Q: The target is the Arc-like DNA binding domain-containing protein from Comamonadaceae: MALSHYTMSTPNTMHPKPFQVRMKAETHRWIHDQAKAQERSANWIINRVLEEARERQLAAQRPQS

The starting antibody Fv, numbered sequentially along each chain, is: VH: QVQLVQSGAEVKKPGSSVKVSCKASGGSLRGDFISWVRQAPGQGLEWMGWIYPLFNDTNYAQKFQGRVIITADESSNTAYMELNSLKSEDTAVYYCAKLIEPFPFFPSPNSELNKTIWGQGTMVTVSS VL: DIVLTQTPLSLPVSLGDQASISCRSSQSLVNGYLYNYLHWYLQKPGQSPKLLIYKVSNRASGVPDRFSGSGSGTDFTLKISRVEAEDLGVYFCSQIGYGLRITFGAGTKLELK

Backbone model:
């Protein structure tokens, strides 16, 4: 399995220490395809995926009005 | 449902700036791309740019690069479009909108892929 | 930028007529990871545009089945099988491409003869 190295950061926090993430080759390729299509960095794509997942989970915890 | 309510009409002189607001209610702007689209009288629709408020990241149409600034304020759930160095040809109705995006990672089953949300429009008139 | 060319710019009809509107793209909308993100909007006087058809042929919620879309690549068509009074207005095609950048066609005014 190919190992890929990405530095992750959050847009709204003081700069946390980056860490390495291991991923499957097909996920690595998919991230770079998304980056090309959206004209953004792979790091931006990863953060968008993670933050949208986080937001969806938080929204599911709110009562529906 | 999310609704987008824009600030009122403005009359401006050439060379000045305008800042139009777009307040969301019934939902957060955080996970959405919010676009600004204008329409001059009797003319078609012209996309100006978007903001992704979660990252405070923007993309602008080439025509407006350098003159437009799109921002968002999370605390007020409001997006803004500022257009500088106004000319008479900037007279238009300015819309904010949540439009169809091609790469939703977490689409809603019932609404977001087949639905757009538009503000009511803000008339900006530029005259001497 | 991708240019969308609509024809005709004005389409006079009688109620009950079939109407057909063309949208042609300056570049294929089937490239890389973008596959026919071509949409149709209707704008009535004094109103914001409303989504009619998304991704070529999918009707938005509440849109009657007399509206249909077709096409691929560079050539796209919106058809109305039987025009009703509420269908009058300006129709725009739109595309979403790389960088989530958006362009619109110039519009087609559907109006009574």
């Amino acid at each position: 399995m190919a190992l890929s190295h990405y530095t992750m950061s959050t847009p709204n926090t003081m700069h946390p220490k980056p860490f390495q993430v291991r991923m499957k080759a097909e996920t690595h390729r998919w991230i770079h395809d998304q980056a090309k299509a959206q004209e953004r960095s792979a790091n931006w794509i990863i953060n968008r995926v993670l933050e949208e997942a986080r937001e969806r989970q938080l929204a599911a915890q709110r009562p529906q009005s | 449902q999310v609704q987008l309510v824009q600030s009122g009409a403005e009359v401006k002189k050439p060379g000045s700036s305008v800042k139009v607001s777009c307040k969301a209610s019934g939902g957060s702007l955080r996970g959405d791309f919010i676009s600004w689209v204008r329409q001059a009288p009797g003319q078609g629709l012209e996309w100006m740019g978007w903001i992704y408020p979660l990252f405070n990241d923007t993309n602008y149409a080439q025509k407006f690069q350098g003159r437009v600034i799109i921002t968002a304020d999370e605390s007020s759930n409001t997006a803004y479009m500022e257009l500088n160095s106004l000319k008479s040809e900037d007279t238009a109705v300015y819309y904010c909108a949540k439009l169809i995006e091609p790469f939703p990672f977490f689409p809603s089953p019932n609404s977001e892929l087949n639905k757009t949300i538009w503000g009511q429009g803000t008339m900006v008139t530029v005259s001497s | 930028d991708i240019v969308l060319t609509q024809t005709p710019l004005s389409l006079p009809v009688s109620l009950g007529d079939q109407a057909s509107i063309s949208c042609r793209s300056s570049q294929s909308l089937v490239n890389g990871y973008l596959y026919n993100y071509l949409h149709w909007y209707l704008q009535k006087p004094g109103q914001s545009p409303k989504l009619l058809i998304y991704k070529v042929s999918n009707r938005a919620s509440g849109v009657p089945d007399r509206f249909s879309g077709s096409g691929s690549g560079t050539d796209f068509t919106l058809k109305i099988s039987r025009v009703e009074a509420e269908d009058l207005g300006v129709y725009f095609c739109s595309q979403i491409g790389y960088g989530l950048r958006i362009t619109f066609g110039a519009g087609t005014k559907l109006e009574l003869k």

A: All structures and binding effects here are predictions from computer models of the interface, not measurements.

Q: VH R30, in CDR-H1, forms a salt bridge with target E55 but lies near the like-charged R54. VH Y52, in CDR-H2, rests against target W44 and R48 and hydrogen-bonds to E52. What do R30Y and Y52S do together?

A: The pair is predicted to be harmful. The variant cannot be placed reliably, so its contacts are unknown. Tyrosine gives up a charge pair and serine gives up a broad ring, and either could be responsible.

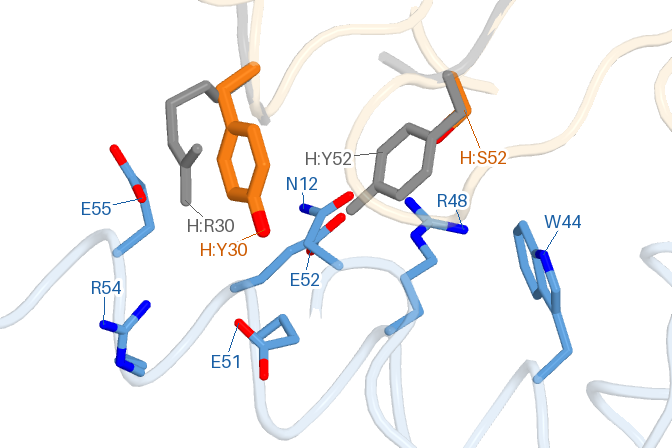
VH R30Y and Y52S, laid onto the earlier pose near target W44, R48, E52 and E55, with old side chains gray, new ones orange and target residues blue. Only one of the repeated predictions is pictured each time, with dashes for its possible hydrogen bonds; the discussion ignores those that don't recur across predictions.

Q: VL Y98, in CDR-L3, lies against target K36, A37 and E39. What about Y98W?

A: The modelled interaction is about as strong as before. Tryptophan keeps K36 and A37 but loses E39, so the larger ring seems to fit without adding anything useful. Tyrosine stays.

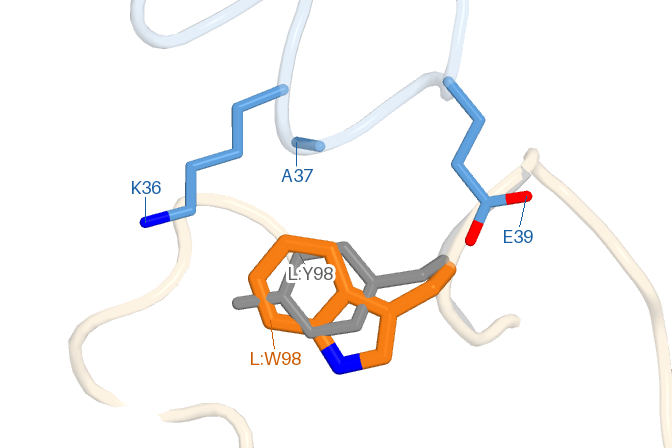
VL Y98W with target K36, A37 and E39.

Q: The backbone of VH T58 hydrogen-bonds to target R40, while VH P104, in CDR-H3, only grazes target R48. How do T58R and P104E fare?

A: They are predicted to be harmless, but bring no gain and are not kept. Arginine preserves the bond to R40, as a backbone contact allows, and the glutamate finds no lasting partner.

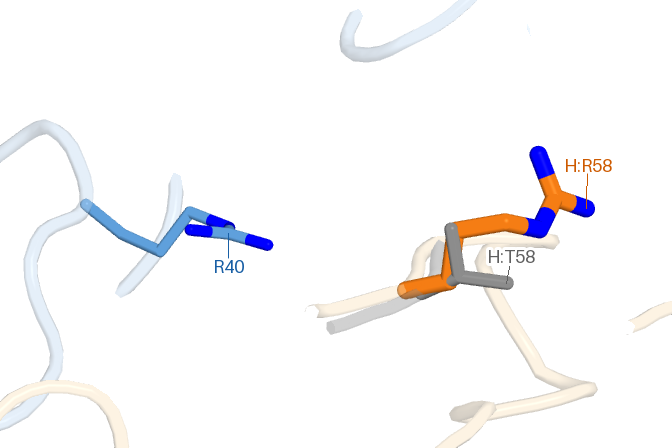
VH T58R with target R40.

Q: VH L54 touches target E51, and VH F105, in CDR-H3, nestles among target W30, Q34, R48 and V49. What follows from L54K with F105L?

A: Predicted binding hardly changes, and neither is kept. Lysine lies against E51 without forming a salt bridge. Leucine contacts target A53 instead of the old site, while VH F103 takes over W30 and Q34, and VH E101 trades its salt bridge with R48 for a backbone hydrogen bond. The loop may compensate by supplying another aromatic ring.

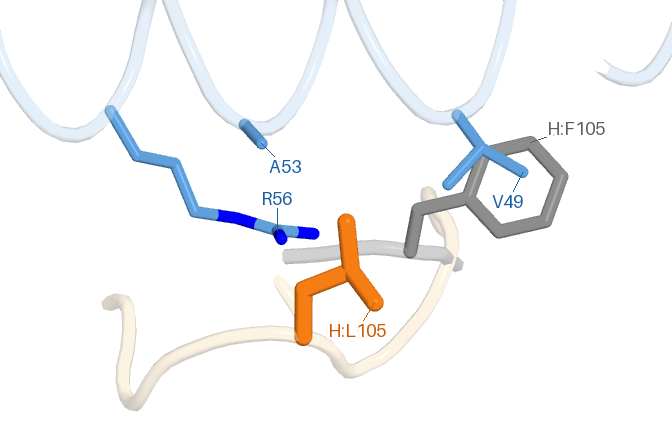
VH F105L with target V49, A53 and R56, the old binder laid onto the new pose.

Q: VH P107 just brushes target R56. What does P107V do?

A: It is predicted to be neutral. Valine's contact with R56 is equally faint, suggesting that this side chain contributes little. Proline remains.

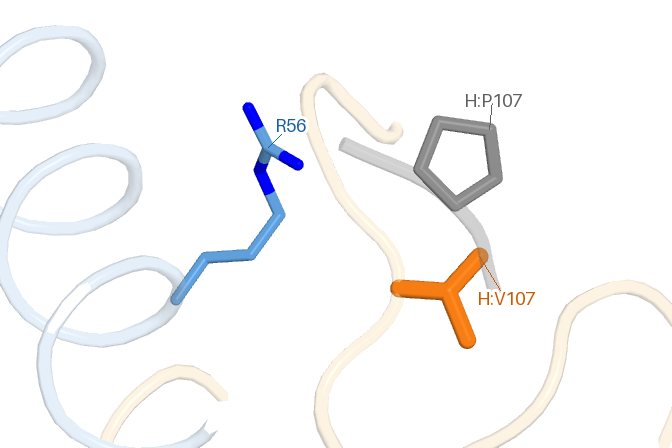
VH P107V with target R56.

Q: VL Y33, in CDR-L1, rests against target D33 and hydrogen-bonds to it. And Y33K?

A: There is no clear predicted gain or loss, so it is not adopted. Lysine forms a salt bridge with D33, which may simply offset the lost ring contact and hydrogen bond. Exposed charge pairs often add little because water competes for both partners.

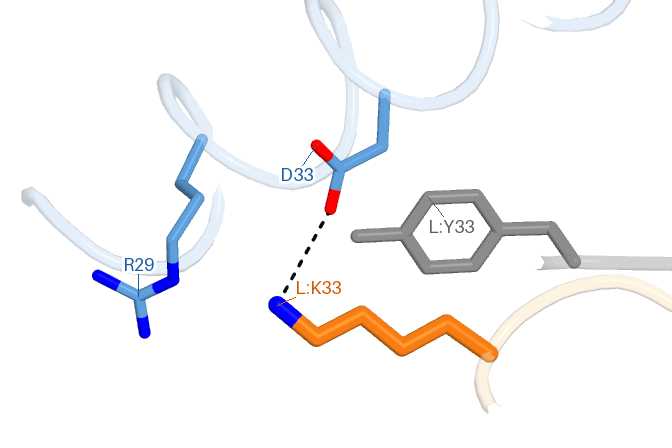
VL Y33K with target R29 and D33, the old binder laid onto the new pose.

Q: VH F55, in CDR-H2, contacts target P11 and the helix face formed by W44, N47, R48 and E51. What happens with F55P?

A: The modelled interaction gets weaker, and no dependable pose emerges. Proline probably cannot reach across that surface, and its constrained backbone may distort the loop.

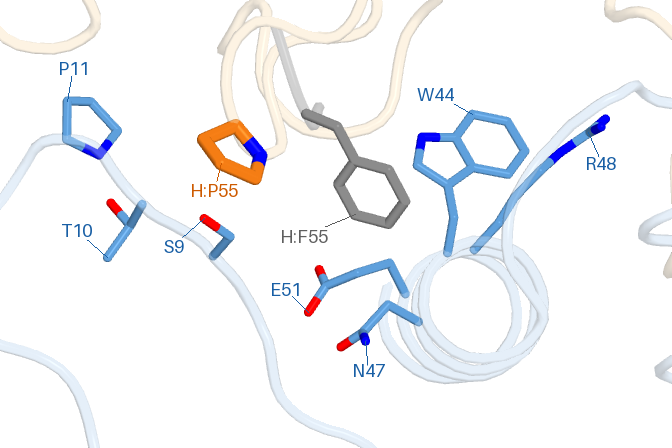
VH F55P with target P11, W44, N47, R48 and E51.

Q: Nearby, VH D57 makes a salt bridge with target R40 and a hydrogen bond to W44. How does D57E compare?

A: It is a predicted loss, with a pose too uncertain to read. The charge is the same, so length is the likely problem: an extra methylene could leave the carboxylate poorly placed to meet both partners.

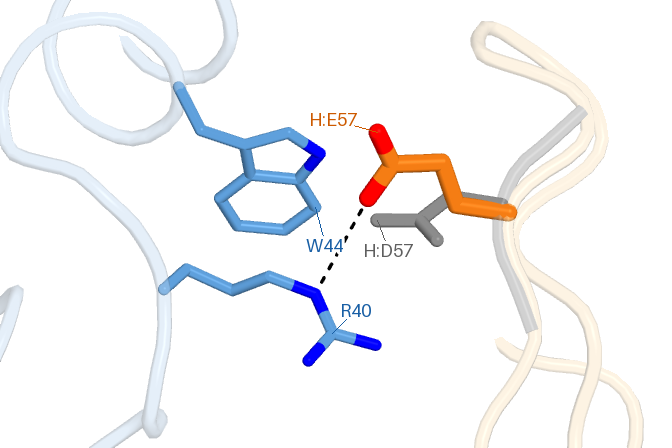
VH D57E with target R40 and W44.

Q: VL G99, in CDR-L3, makes a backbone-to-backbone hydrogen bond with target A37, near the end of a helix. What does G99R do?

A: The modelled interaction gets much weaker, and the binder has no trustworthy placement. Such close backbone approach may leave no room for a side chain, or the loop may need a conformation that favors glycine.

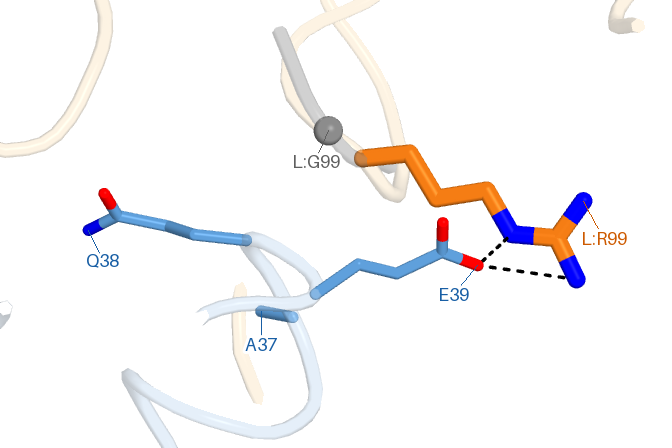
VL G99R with target A37, Q38 and E39.

Q: And VL G99Y, at that same backbone contact with target A37?

A: This is also a large predicted loss, again without a reliable pose. Since an uncharged ring fares like arginine, bulk or backbone geometry is a likelier cause than positive charge.

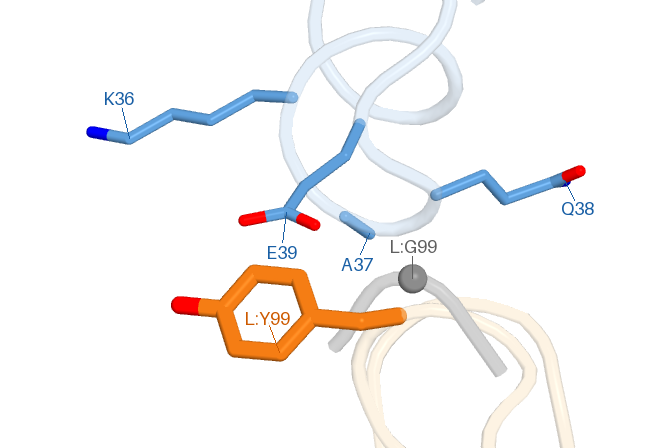
VL G99Y with target K36, A37, Q38 and E39.

Q: VH F33, in CDR-H1, leans on target R48. VH F106, in CDR-H3, covers target E52, A53 and R56, with a backbone hydrogen bond to R56. What about F33M plus F106Y?

A: Together they are predicted to be harmful, and their contacts cannot be resolved. Methionine removes a flat ring beside an arginine, while tyrosine adds a hydroxyl that needs room and a partner. This variant cannot separate the two effects.

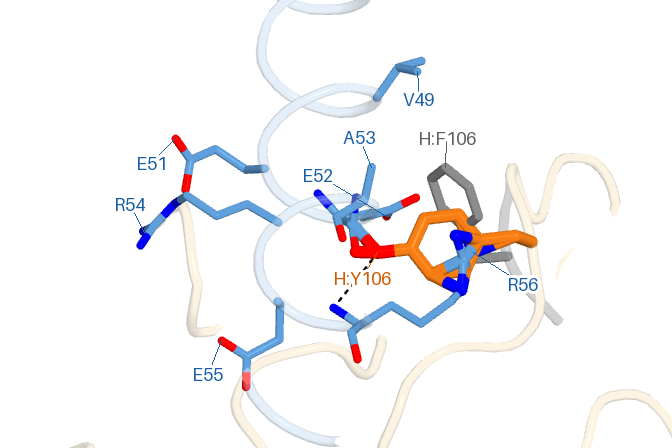
VH F106Y with target E52, A53 and R56.

Q: Back to VH F105, among target W30, Q34, R48 and V49, and VL Y33, against target D33. How do F105W and Y33N fare?

A: Predicted binding stays about level. Tryptophan retains all four neighbors, so the site appears to accept a larger ring, while the short asparagine loses regular contact with the target. Opposing effects could be cancelling, and the starting sequence is still the best design so far.

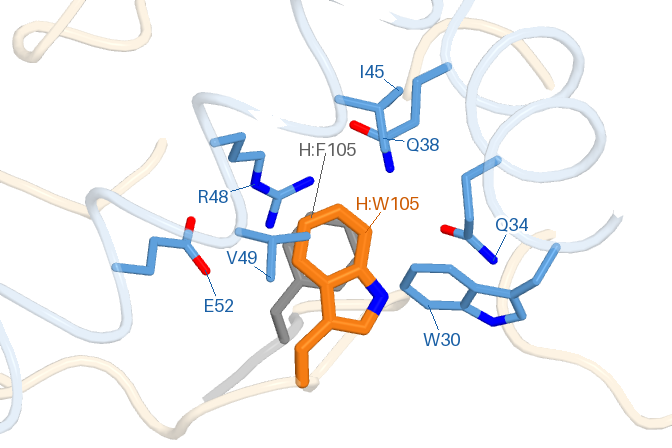
VH F105W with target W30, Q34, R48 and V49.

Q: VH G31, in CDR-H1, makes only glancing contact with target E52. What does G31V do?

A: It is predicted to be helpful and joins the best design so far. Valine settles against target E52 and E55, probably covering the carbon portions of those helix side chains where glycine left a gap. Elsewhere, VH F33 gains contact with target W44, and the salt bridge from VL R101 to target E39 drops out.

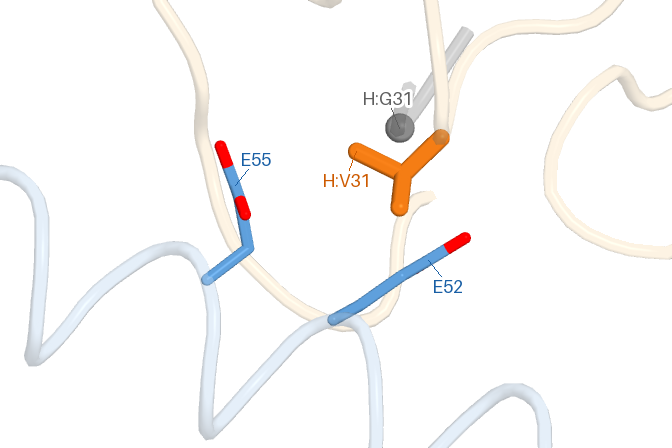
VH G31V with target E52 and E55.

Q: In that design, VL Y33 lies along target D33, K36 and A37. What about Y33F?

A: The substitution is predicted to be harmless, but is not carried forward. Phenylalanine only skims A37, and the VL R101 salt bridge returns. With lysine and asparagine also tolerated, the latter in a pair, this position seems undemanding.

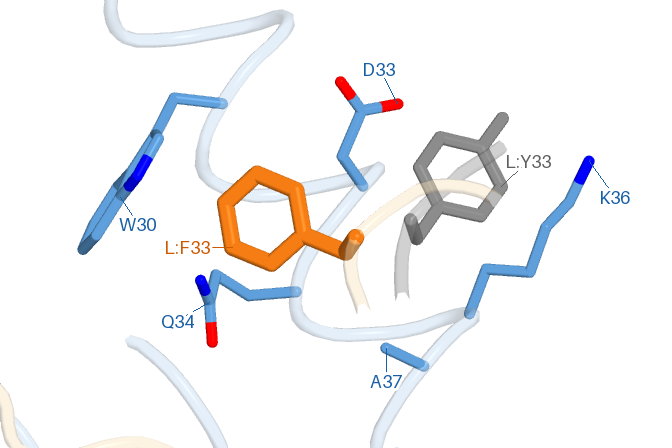
VL Y33F with target D33, K36 and A37.

Q: VL G99 still bonds to the backbone of target A37. How does G99D fare?

A: The predicted loss is large, and no convincing pose is found. Positive, aromatic and negative replacements all fare alike, which points to a need for glycine's small size or backbone freedom.

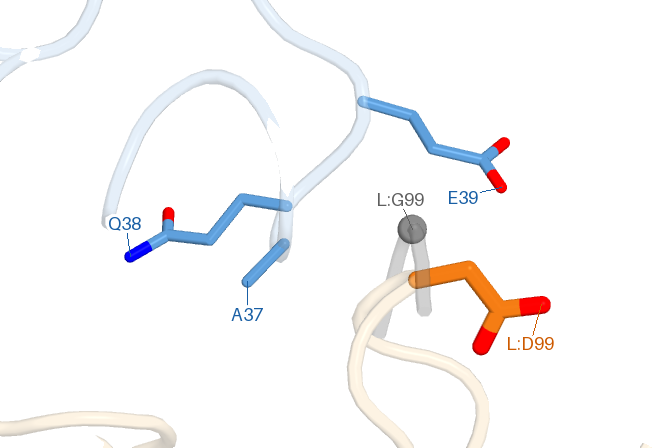
VL G99D with target A37, Q38 and E39.

Q: VH F55 now touches target W44, N47, R48 and E51, and VH F105 sits among target W30, Q34, R48 and V49. What do F55M and F105Y do?

A: The modelled interaction gets stronger, and both join V31 in the best design so far. Methionine keeps the same four partners, apparently having the reach that proline lacks. Tyrosine keeps the ring contacts and adds hydrogen bonds to target Q34 and Q38, plus contact and a backbone hydrogen bond with E52. The VL R101 salt bridge is restored, though VH V31 loses E52. A hydroxyl meeting two glutamines is a plausible source of the gain, but neither substitution is tested alone.

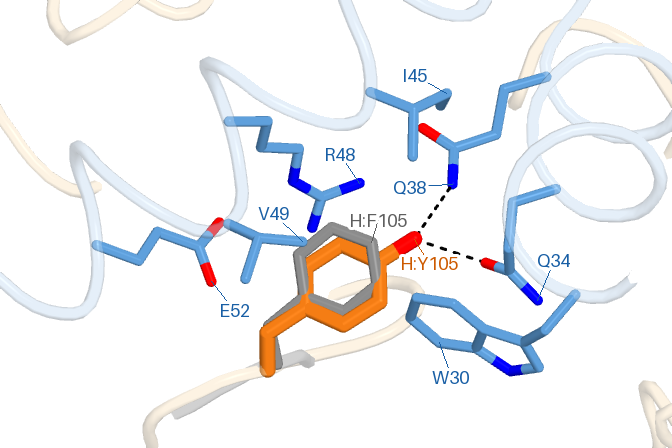
VH F105Y with target W30, Q34, Q38, R48, V49 and E52.

Q: VH E101, in CDR-H3, now sits close to the like-charged target E52. What does E101Q do?

A: It makes no appreciable predicted difference. Glutamine only grazes target R48 and E52. Removing the charge may ease repulsion from E52 while sacrificing attraction to R48, which glutamate pairs with in some models. Glutamate stays.

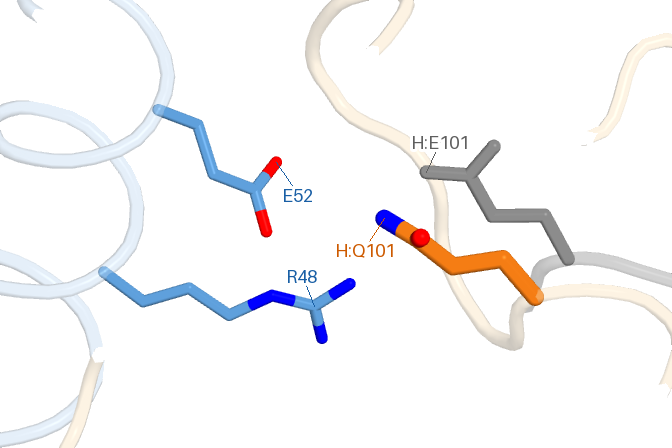
VH E101Q with target R48 and E52.

Q: VL Y35, in CDR-L1, has no consistent contact with the target. What about Y35N?

A: It gives a predicted gain and is kept. Asparagine makes no consistent contact either, but VL Y33 picks up target K36 and A37, and VH R30 no longer lies close to target R54. The smaller residue may let the loop settle differently, though the contacts do not establish the cause.

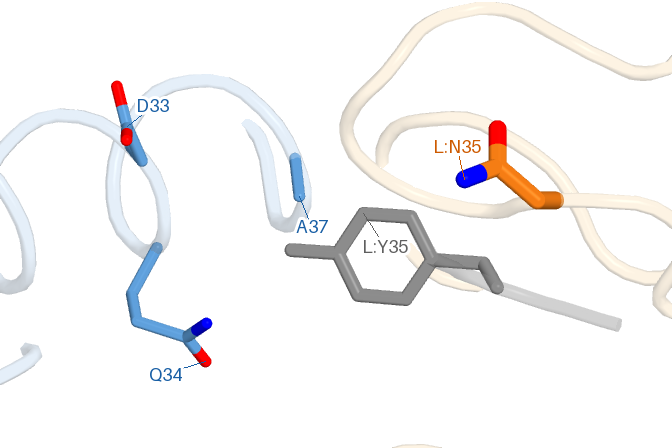
VL Y35N with target D33, Q34 and A37.

Q: Which design is best overall?

A: The one with VH G31V, F55M and F105Y and VL Y35N. It is predicted to bind far more strongly than the starting design, with moderate confidence in the modelled interface.

Its sequence is: VH: QVQLVQSGAEVKKPGSSVKVSCKASGGSLRVDFISWVRQAPGQGLEWMGWIYPLMNDTNYAQKFQGRVIITADESSNTAYMELNSLKSEDTAVYYCAKLIEPFPYFPSPNSELNKTIWGQGTMVTVSS VL: DIVLTQTPLSLPVSLGDQASISCRSSQSLVNGYLNNYLHWYLQKPGQSPKLLIYKVSNRASGVPDRFSGSGSGTDFTLKISRVEAEDLGVYFCSQIGYGLRITFGAGTKLELK

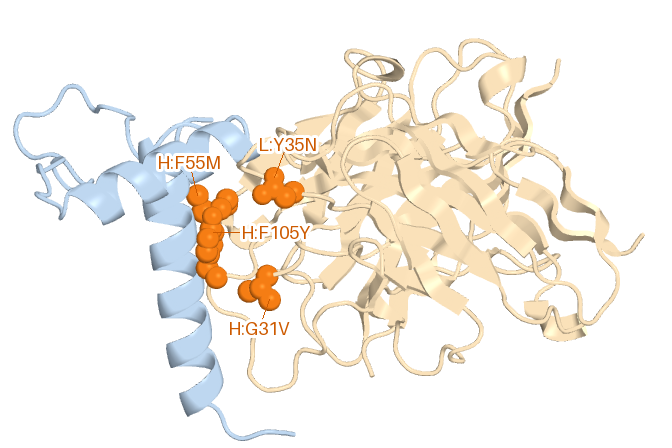
The final complex, with the target pale blue, the binder pale orange and side chains that differ from the start as orange spheres.

Q: What does this target want from a binder?

A: The predictions favor aromatic rings from CDR-H3 against its helices: VH F103 at target Q34, A37 and Q38, VH F106 at E52 and A53, and VH Y105 among W30, R48 and V49, hydrogen-bonding to the two glutamines. They also favor a long nonpolar side chain such as methionine at VH 55, across target W44 to E51, and valine at VH 31 beside E55.

The target's loop is met by a short aspartate at VH 57 for R40 and by VL R101 for E39. Just before that loop, target A37 calls for glycine at VL 99, the clearest predicted requirement. Outside the direct contacts, asparagine is favored over tyrosine at VL 35.

The predictions argue against replacing VL G99, lengthening VH D57 or putting proline at VH 55. VH R30 and Y52, like VH F33 and F106, are safest retained, although each is changed only as part of a pair. Adding charge at VL 33 or VH 54, 58 and 104 brings no predicted benefit in these variants.